An exposed β-strand poses two chemical problems at once: its backbone offers hydrogen bonds in a fixed geometry, while its side chains present a patchwork of greasy and charged groups. That is the situation at this site on KdsC (3-deoxy-D-manno-octulosonate 8-phosphate phosphatase, from the FCB group), where a 79-residue minibinder lays a strand alongside the target's. Every structure, gain, loss and tie described here is computed, not measured.

Target sequence: MKKIPASLRKKLKEVELLILDVDGVLTDNNLFIGTDGLEFKRFDVPDGMGIAFAMRAGLKIAFVSGRPSPATTARARELGVKDLFQDPGSKVAVYEKLKKKYKLRDYQIAFMGDEVVDLKVMRRAGLSIAVPNSYKPVEEVADFVTEKRGGYGAVREVVEMILLAKGIKLLDLVR

Starting binder: MVIIRIKVKDKDGIPLKVFIFTFKKEFFSASMIKKQIEIVVKIMRKDSGDDDDDSYTLKVEQLDPDGSKVLKSVTVSVS

Predicted starting complex, target first:
Amino acid sequence: MKKIPASLRKKLKEVELLILDVDGVLTDNNLFIGTDGLEFKRFDVPDGMGIAFAMRAGLKIAFVSGRPSPATTARARELGVKDLFQDPGSKVAVYEKLKKKYKLRDYQIAFMGDEVVDLKVMRRAGLSIAVPNSYKPVEEVADFVTEKRGGYGAVREVVEMILLAKGIKLLDLVR
Amino acid sequence: MVIIRIKVKDKDGIPLKVFIFTFKKEFFSASMIKKQIEIVVKIMRKDSGDDDDDSYTLKVEQLDPDGSKVLKSVTVSVS
Repeated sequence: MKKIPASLRKKLKEVELLILDVDGVLTDNNLFIGTDGLEFKRFDVPDGMGIAFAMRAGLKIAFVSGRPSPATTARARELGVKDLFQDPGSKVAVYEKLKKKYKLRDYQIAFMGDEVVDLKVMRRAGLSIAVPNSYKPVEEVADFVTEKRGGYGAVREVVEMILLAKGIKLLDLVR
Repeated sequence: MVIIRIKVKDKDGIPLKVFIFTFKKEFFSASMIKKQIEIVVKIMRKDSGDDDDDSYTLKVEQLDPDGSKVLKSVTVSVS
């Protein structure tokens, strides 16, 4: 945390909405499809706790996915995330909808992505974040790349960075 | 549709991962639950990298079709 450049710390402090891609960010890059319509996703528990802490601190959280999945719906409901968009046609359209809904400016919005389809949104967001398992050009656009992979604590890492930059201690969010 | 959520803890009770399985079926048998447990354990042991004998506690929950409510659950220990 003490290693974060001042310019990045300023961007983190201003974040009021964190928009998360699902596959490759909340999960790893593996897609598990079996016979008879079986599908499963594996989510990281520390990420879930991070999302809960973020929401308690007043940070808005949204999930955006190009692939509809009942597993994603169940995870969002488990975490109390109400801004869930699956197969939206355009992630830019979702970004603009949320920006208007919460009356935010671009500098107040962070986007975490891992794939080419995220590039347009990442270029609009005030803070763009990639994971180490990202497609390489996505990493090059991002303001930074997390140390932890998608599905292995990357979202928890970002939430903790934001809260620290805002001077919010995790202990103050525990009940 | 059937939704099965498996919450994984290590031997010390530390929560690790949540697996959510979905099936385009009206019915889900006990043998299918056993298969999902085996998949979860295999994936978790591969992640650990050090030891095929890692122990886990799995909370296996069947959710309603929209994922809101736990219809039934069982806890299984695997060593």

The binder's second strand pairs with the target through backbone hydrogen bonds from L16, V18, I20 and T22 to target V45, F43, K41 and E39, respectively. Its first helix lies over target F40 and R42, and its first strand reaches target E78. Each candidate is built on and compared with the baseline, the best design so far.

First comes the binder carrying F27A+Q36L, which is predicted to outperform the starting design. Binder loop position 27 has no lasting target contact with either side chain, and helix position 36 only grazes target L38 before and after. The contacts don't explain the gain or single out either mutation. Both enter the baseline.

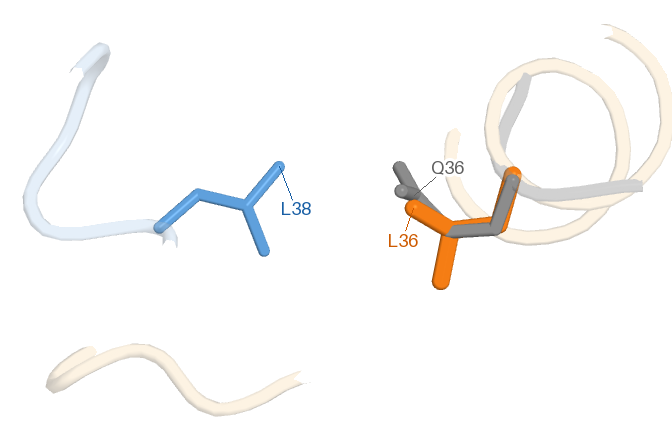
Q36L beside target L38, with the old side chain in gray, the new one in orange and the target in blue. Only one of the repeated predictions is pictured each time, with dashes for its possible hydrogen bonds; only those that persist from model to model count as bonds in the text.

F21I+F23M leaves predicted binding about unchanged. On the pairing strand, I21 still rests against target L38 and F40, and M23 against L38, so the hydrophobic cover seems adequate. Binder L36 picks up target F40 as binder F19 lets go of it, and binder K25 loses its salt bridge to target D36. The baseline stays.

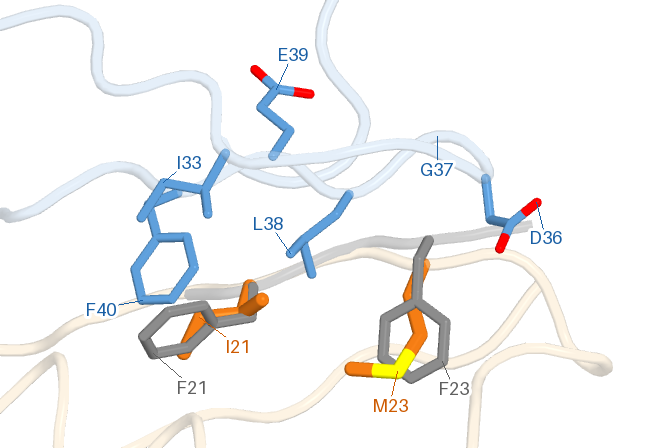
F21I+F23M with target I33, D36, G37, L38, E39 and F40.

Next is K7N+M44F, and the result is modelled as a far looser binder. On the first strand, the shorter, neutral N7 gives up lysine's salt bridge to target E78. On the helix, M44 brushes target R42, whereas F44 finds no stable partner. Lost charge pairing and added bulk could both contribute, and neither mutation is kept.

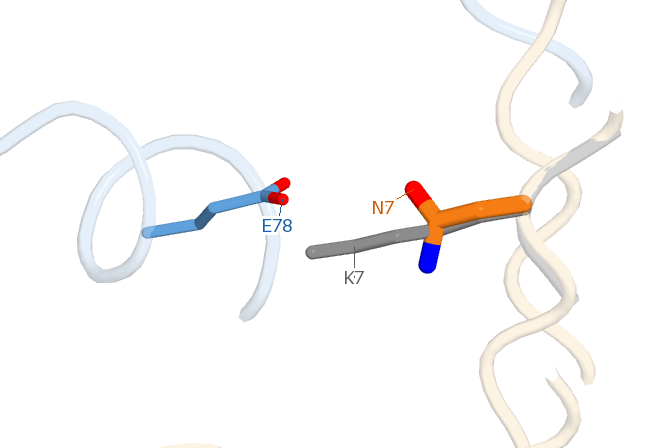
K7N next to target E78.

The binder carrying I20G is predicted to fall far short of the baseline. Glycine keeps the backbone hydrogen bond to target K41 but loses all of isoleucine's packing against target F43, A71, A74 and R75. The likely lesson is that this space between the target's strand and helix needs filling, though glycine's flexibility may also hurt. I20 stays.

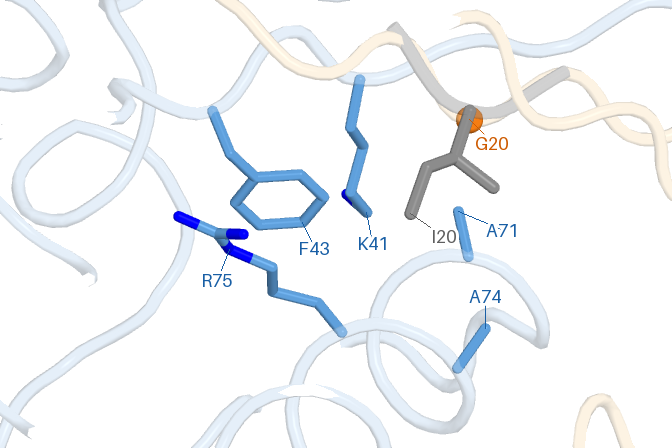
I20G among target K41, F43, A71, A74 and R75.

R5N+T22R greatly weakens computed binding. N5 loses arginine's packing and salt bridge with target E78. On the pairing strand, R22 gains a salt bridge to target E39 and keeps contact with P70, but drops target A71. The new ion pair apparently cannot offset the other changes, and the candidate is discarded.

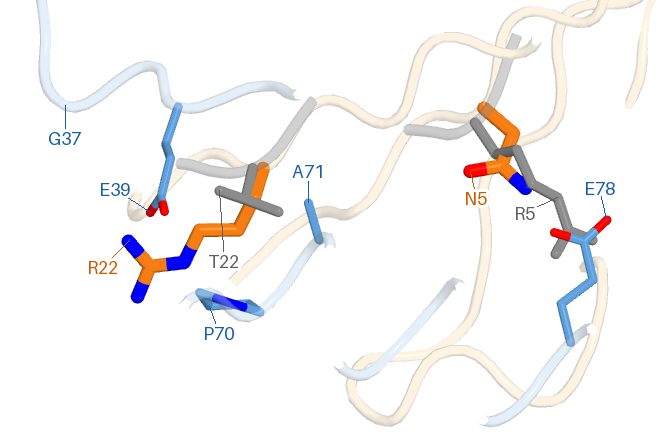
R5N+T22R with target G37, E39, P70, A71 and E78.

With M44E under evaluation, the prediction is a tighter binder. Where methionine only skims target R42, glutamate forms a salt bridge with it, and neighboring binder I43 now packs there too. A polar side chain plausibly suits this charged spot better than a greasy one. M44E is carried forward.

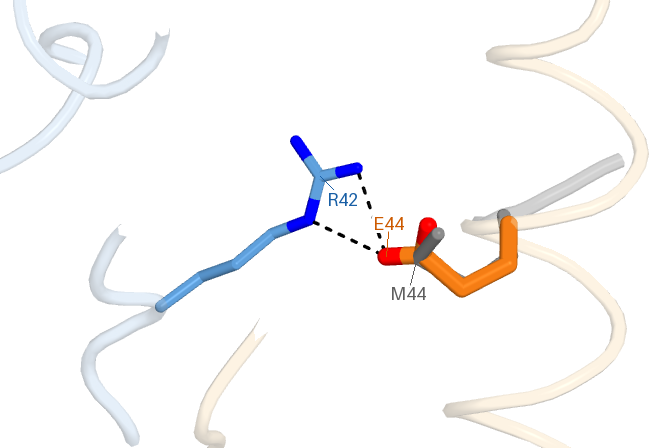
M44E beside target R42.

The candidate carrying K17V+K25N is expected to roughly match the baseline. On the pairing strand, V17 still touches target R42 but loses the salt bridge to target D44 and packing on Y152, while loop residue N25 lets go of target D36. Removing K17 also takes a positive charge away from target R42, which may offset these losses. The baseline is unchanged.

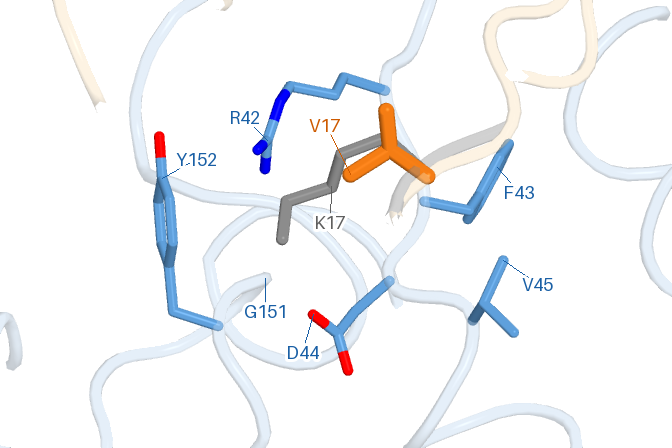
K17V with target R42, F43, D44, V45, G151 and Y152.

F19M+F23M makes little difference to predicted binding. The methionines take over the phenylalanines' contacts, M19 with target F40 and R42, and M23 with target L38. These strand positions seem to accept a flexible hydrophobe in place of a ring, but neither mutation is adopted.

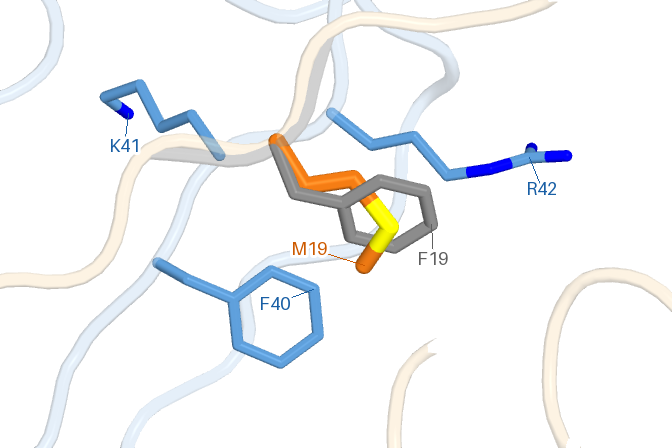
F19M against target F40, K41 and R42.

The next pair is T22S+I43L, computed to bind about as tightly as the baseline. S22 keeps the strand pairing with target E39 and packing on P70, but loses threonine's additional hydrogen bond to the E39 backbone and its contact with target A71. Binder L43 holds target F40 and releases R42. These trims appear tolerable, and the baseline stands.

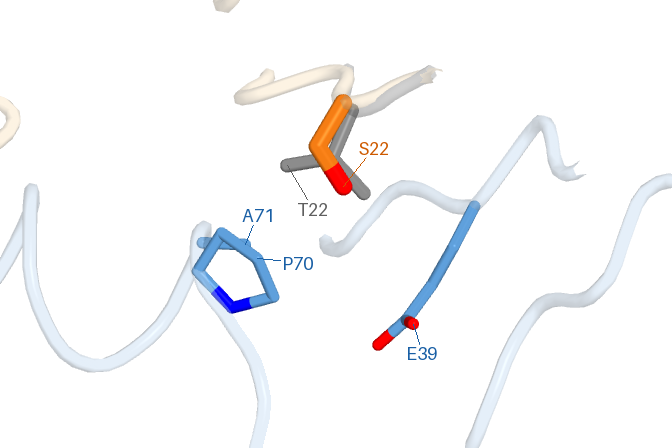
T22S near target E39, P70 and A71.

Carrying E44W, the binder is predicted to underperform the baseline by a wide margin. Tryptophan forfeits the salt bridge to target R42 without settling against anything else on the target, and binder I43 also loses R42. Together with the earlier F44 candidate, this suggests that a large aromatic fits poorly here. E44 is retained.

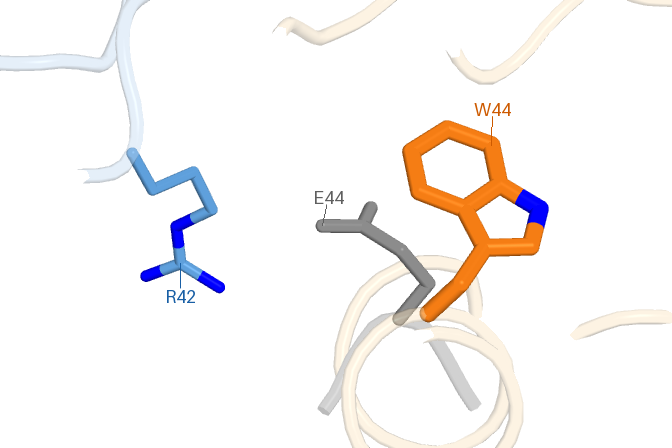
E44W beside target R42.

F21N+L36E sharply weakens predicted binding. In the baseline, F21 covers target L38 and F40, while L36 has no persistent target contact. The mutant cannot be placed reliably on the target, so its contacts are unknown. Polar groups near that greasy patch might disturb the interface or the binder's own fold, and the pair is dropped.

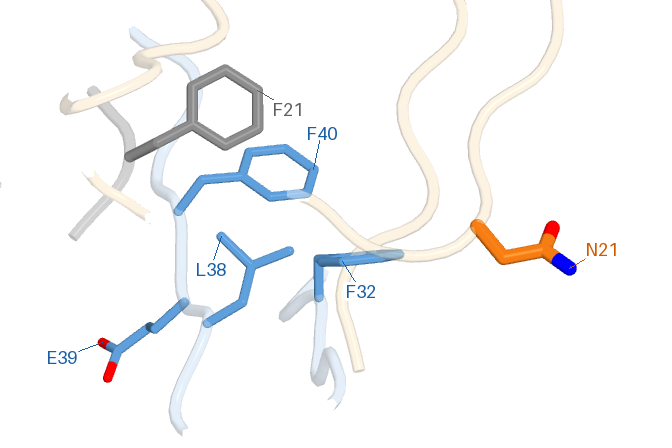
F21N, laid onto the earlier design's pose, with target F32, L38, E39 and F40.

For R5E+D47Q, the modelled result is a looser binder. E5 replaces a salt bridge to target E78 with a close approach of two negative charges. On the helix, Q47 keeps a hydrogen bond to target Y152 but loses the packing there and the salt bridge to target R42. Both mutations plausibly spoil the charge match, and neither is kept.

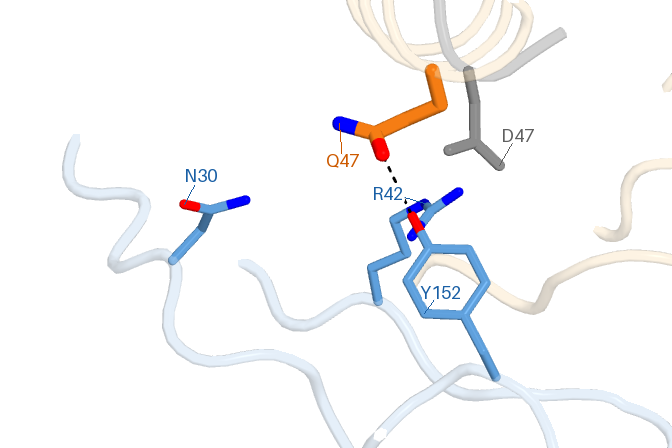
D47Q with target N30, R42 and Y152.

The binder with T22S+G67A is predicted to outperform the baseline. S22 sheds the same contacts as before. In a binder loop, G67 only brushes target A74 and R77, whereas alanine's methyl group settles against A74. That packing is a reasonable explanation, since the earlier T22S candidate only ties, but G67A is not tested alone. Both mutations join the baseline.

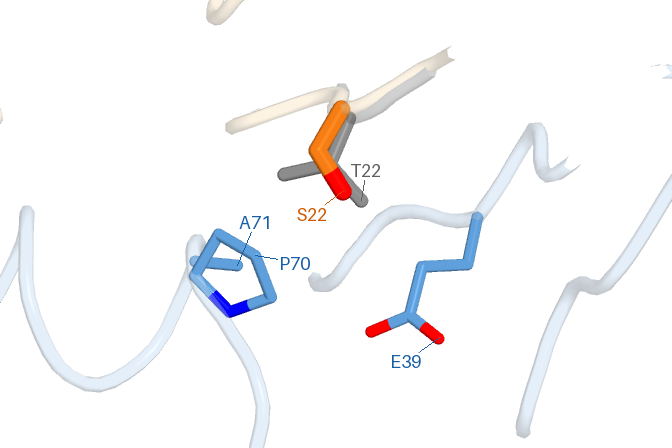
T22S with target E39, P70 and A71.

F21K+A67V greatly reduces computed affinity. K21 hydrogen-bonds to the backbone of target G37 and E39, but brings a charge beside target L38 and F40. V67 spreads from target A74 onto R77 and E78. Meanwhile, binder S22 loses its strand pairing and binder K7 its salt bridge to target E78, so the added contacts may come at the expense of more useful ones. The baseline holds.

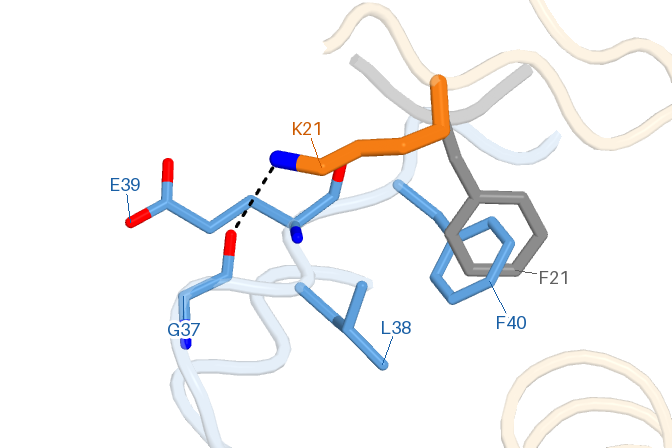
F21K among target G37, L38, E39 and F40.

Now F21I is evaluated alone, and it gives a looser predicted binder. Isoleucine still contacts target L38 and F40, but binder L36 loses its contact with L38. Phenylalanine may fill this patch better, although the earlier tie for F21I+F23M suggests that the preference depends on the surrounding residues. F21 stays.

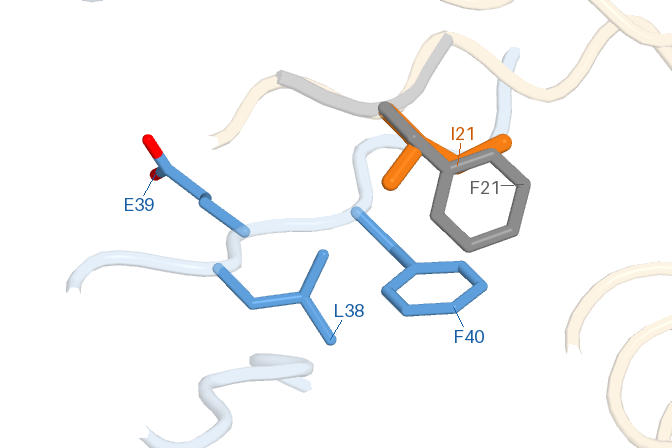
F21I against target L38, E39 and F40.

The candidate carrying F21W+S22R is predicted to do far worse than the baseline. W21 holds target F40 but loses L38, and R22 stays on target P70 but loses the backbone pairing with target E39. Binder I39 also comes off target F40. The two larger side chains may crowd this end of the strand, and both are rejected.

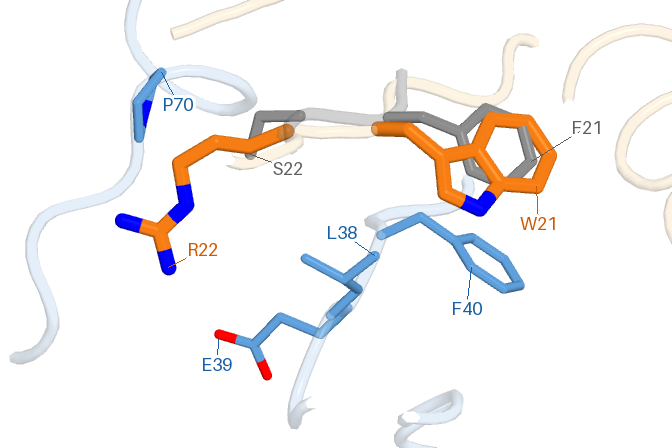
F21W+S22R with target L38, E39, F40 and P70.

F19M+E44S leaves modelled binding about where it is. M19 again preserves packing on target F40 and R42. S44 gives up the salt bridge and only grazes R42, while binder I3 gains contact with target P70 and binder K17 hydrogen-bonds to the backbone of target G151. The bridge therefore looks dispensable here, perhaps because those contacts compensate. The baseline is kept.

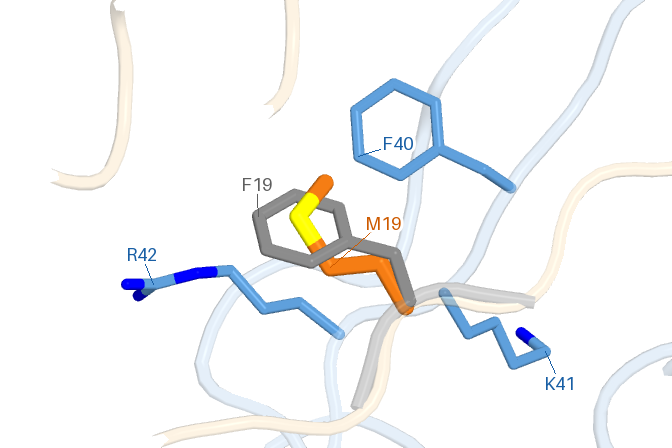
F19M beside target F40, K41 and R42.

The best design overall is the starting binder with T22S+F27A+Q36L+M44E+G67A. It is predicted to bind far better than the start, with a confidently modelled interface in which binder K24 and A27 also contact target D36.

Final binder: MVIIRIKVKDKDGIPLKVFIFSFKKEAFSASMIKKLIEIVVKIERKDSGDDDDDSYTLKVEQLDPDASKVLKSVTVSVS

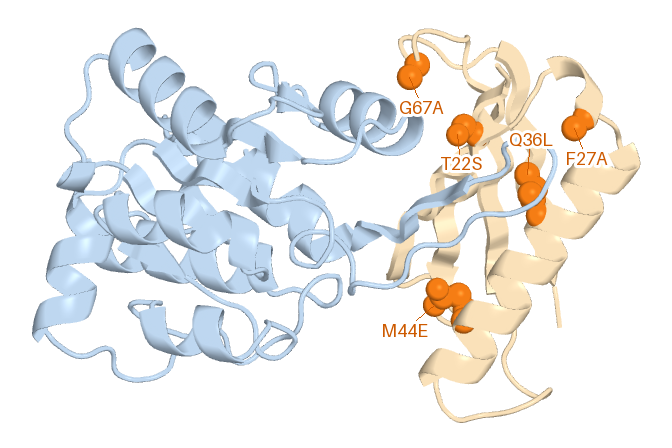
The final complex, with the target in pale blue, the binder in pale orange and the side chains that differ from the start as orange spheres.

For this target, the predictions favor a binder strand paired through positions 16, 18, 20 and 22, with well-fitted hydrophobic side chains along it. Binder I20 fills the space by target F43 and the adjacent helix, and F21 is the most dependable residue tried over target L38 and F40. Binder positions 19 and 23 accept phenylalanine or methionine. Small residues suit position 22 (serine or threonine) and position 67 (alanine against target A74), and A27 with L36 is favored as a pair.

Around that core, the predictions favor complementary charges: binder R5 and K7 facing target E78, and binder D47 and E44 facing target R42. The evidence for positions 5, 7 and 47 comes from paired mutations, and serine at 44 is tolerated alongside F19M. The clearest things to avoid are glycine at 20 and tryptophan at 44. Judging from paired mutations, the predictions also disfavor polar or oversized residues at 21, arginine at 22, and removing or reversing the positive charges beside target E78.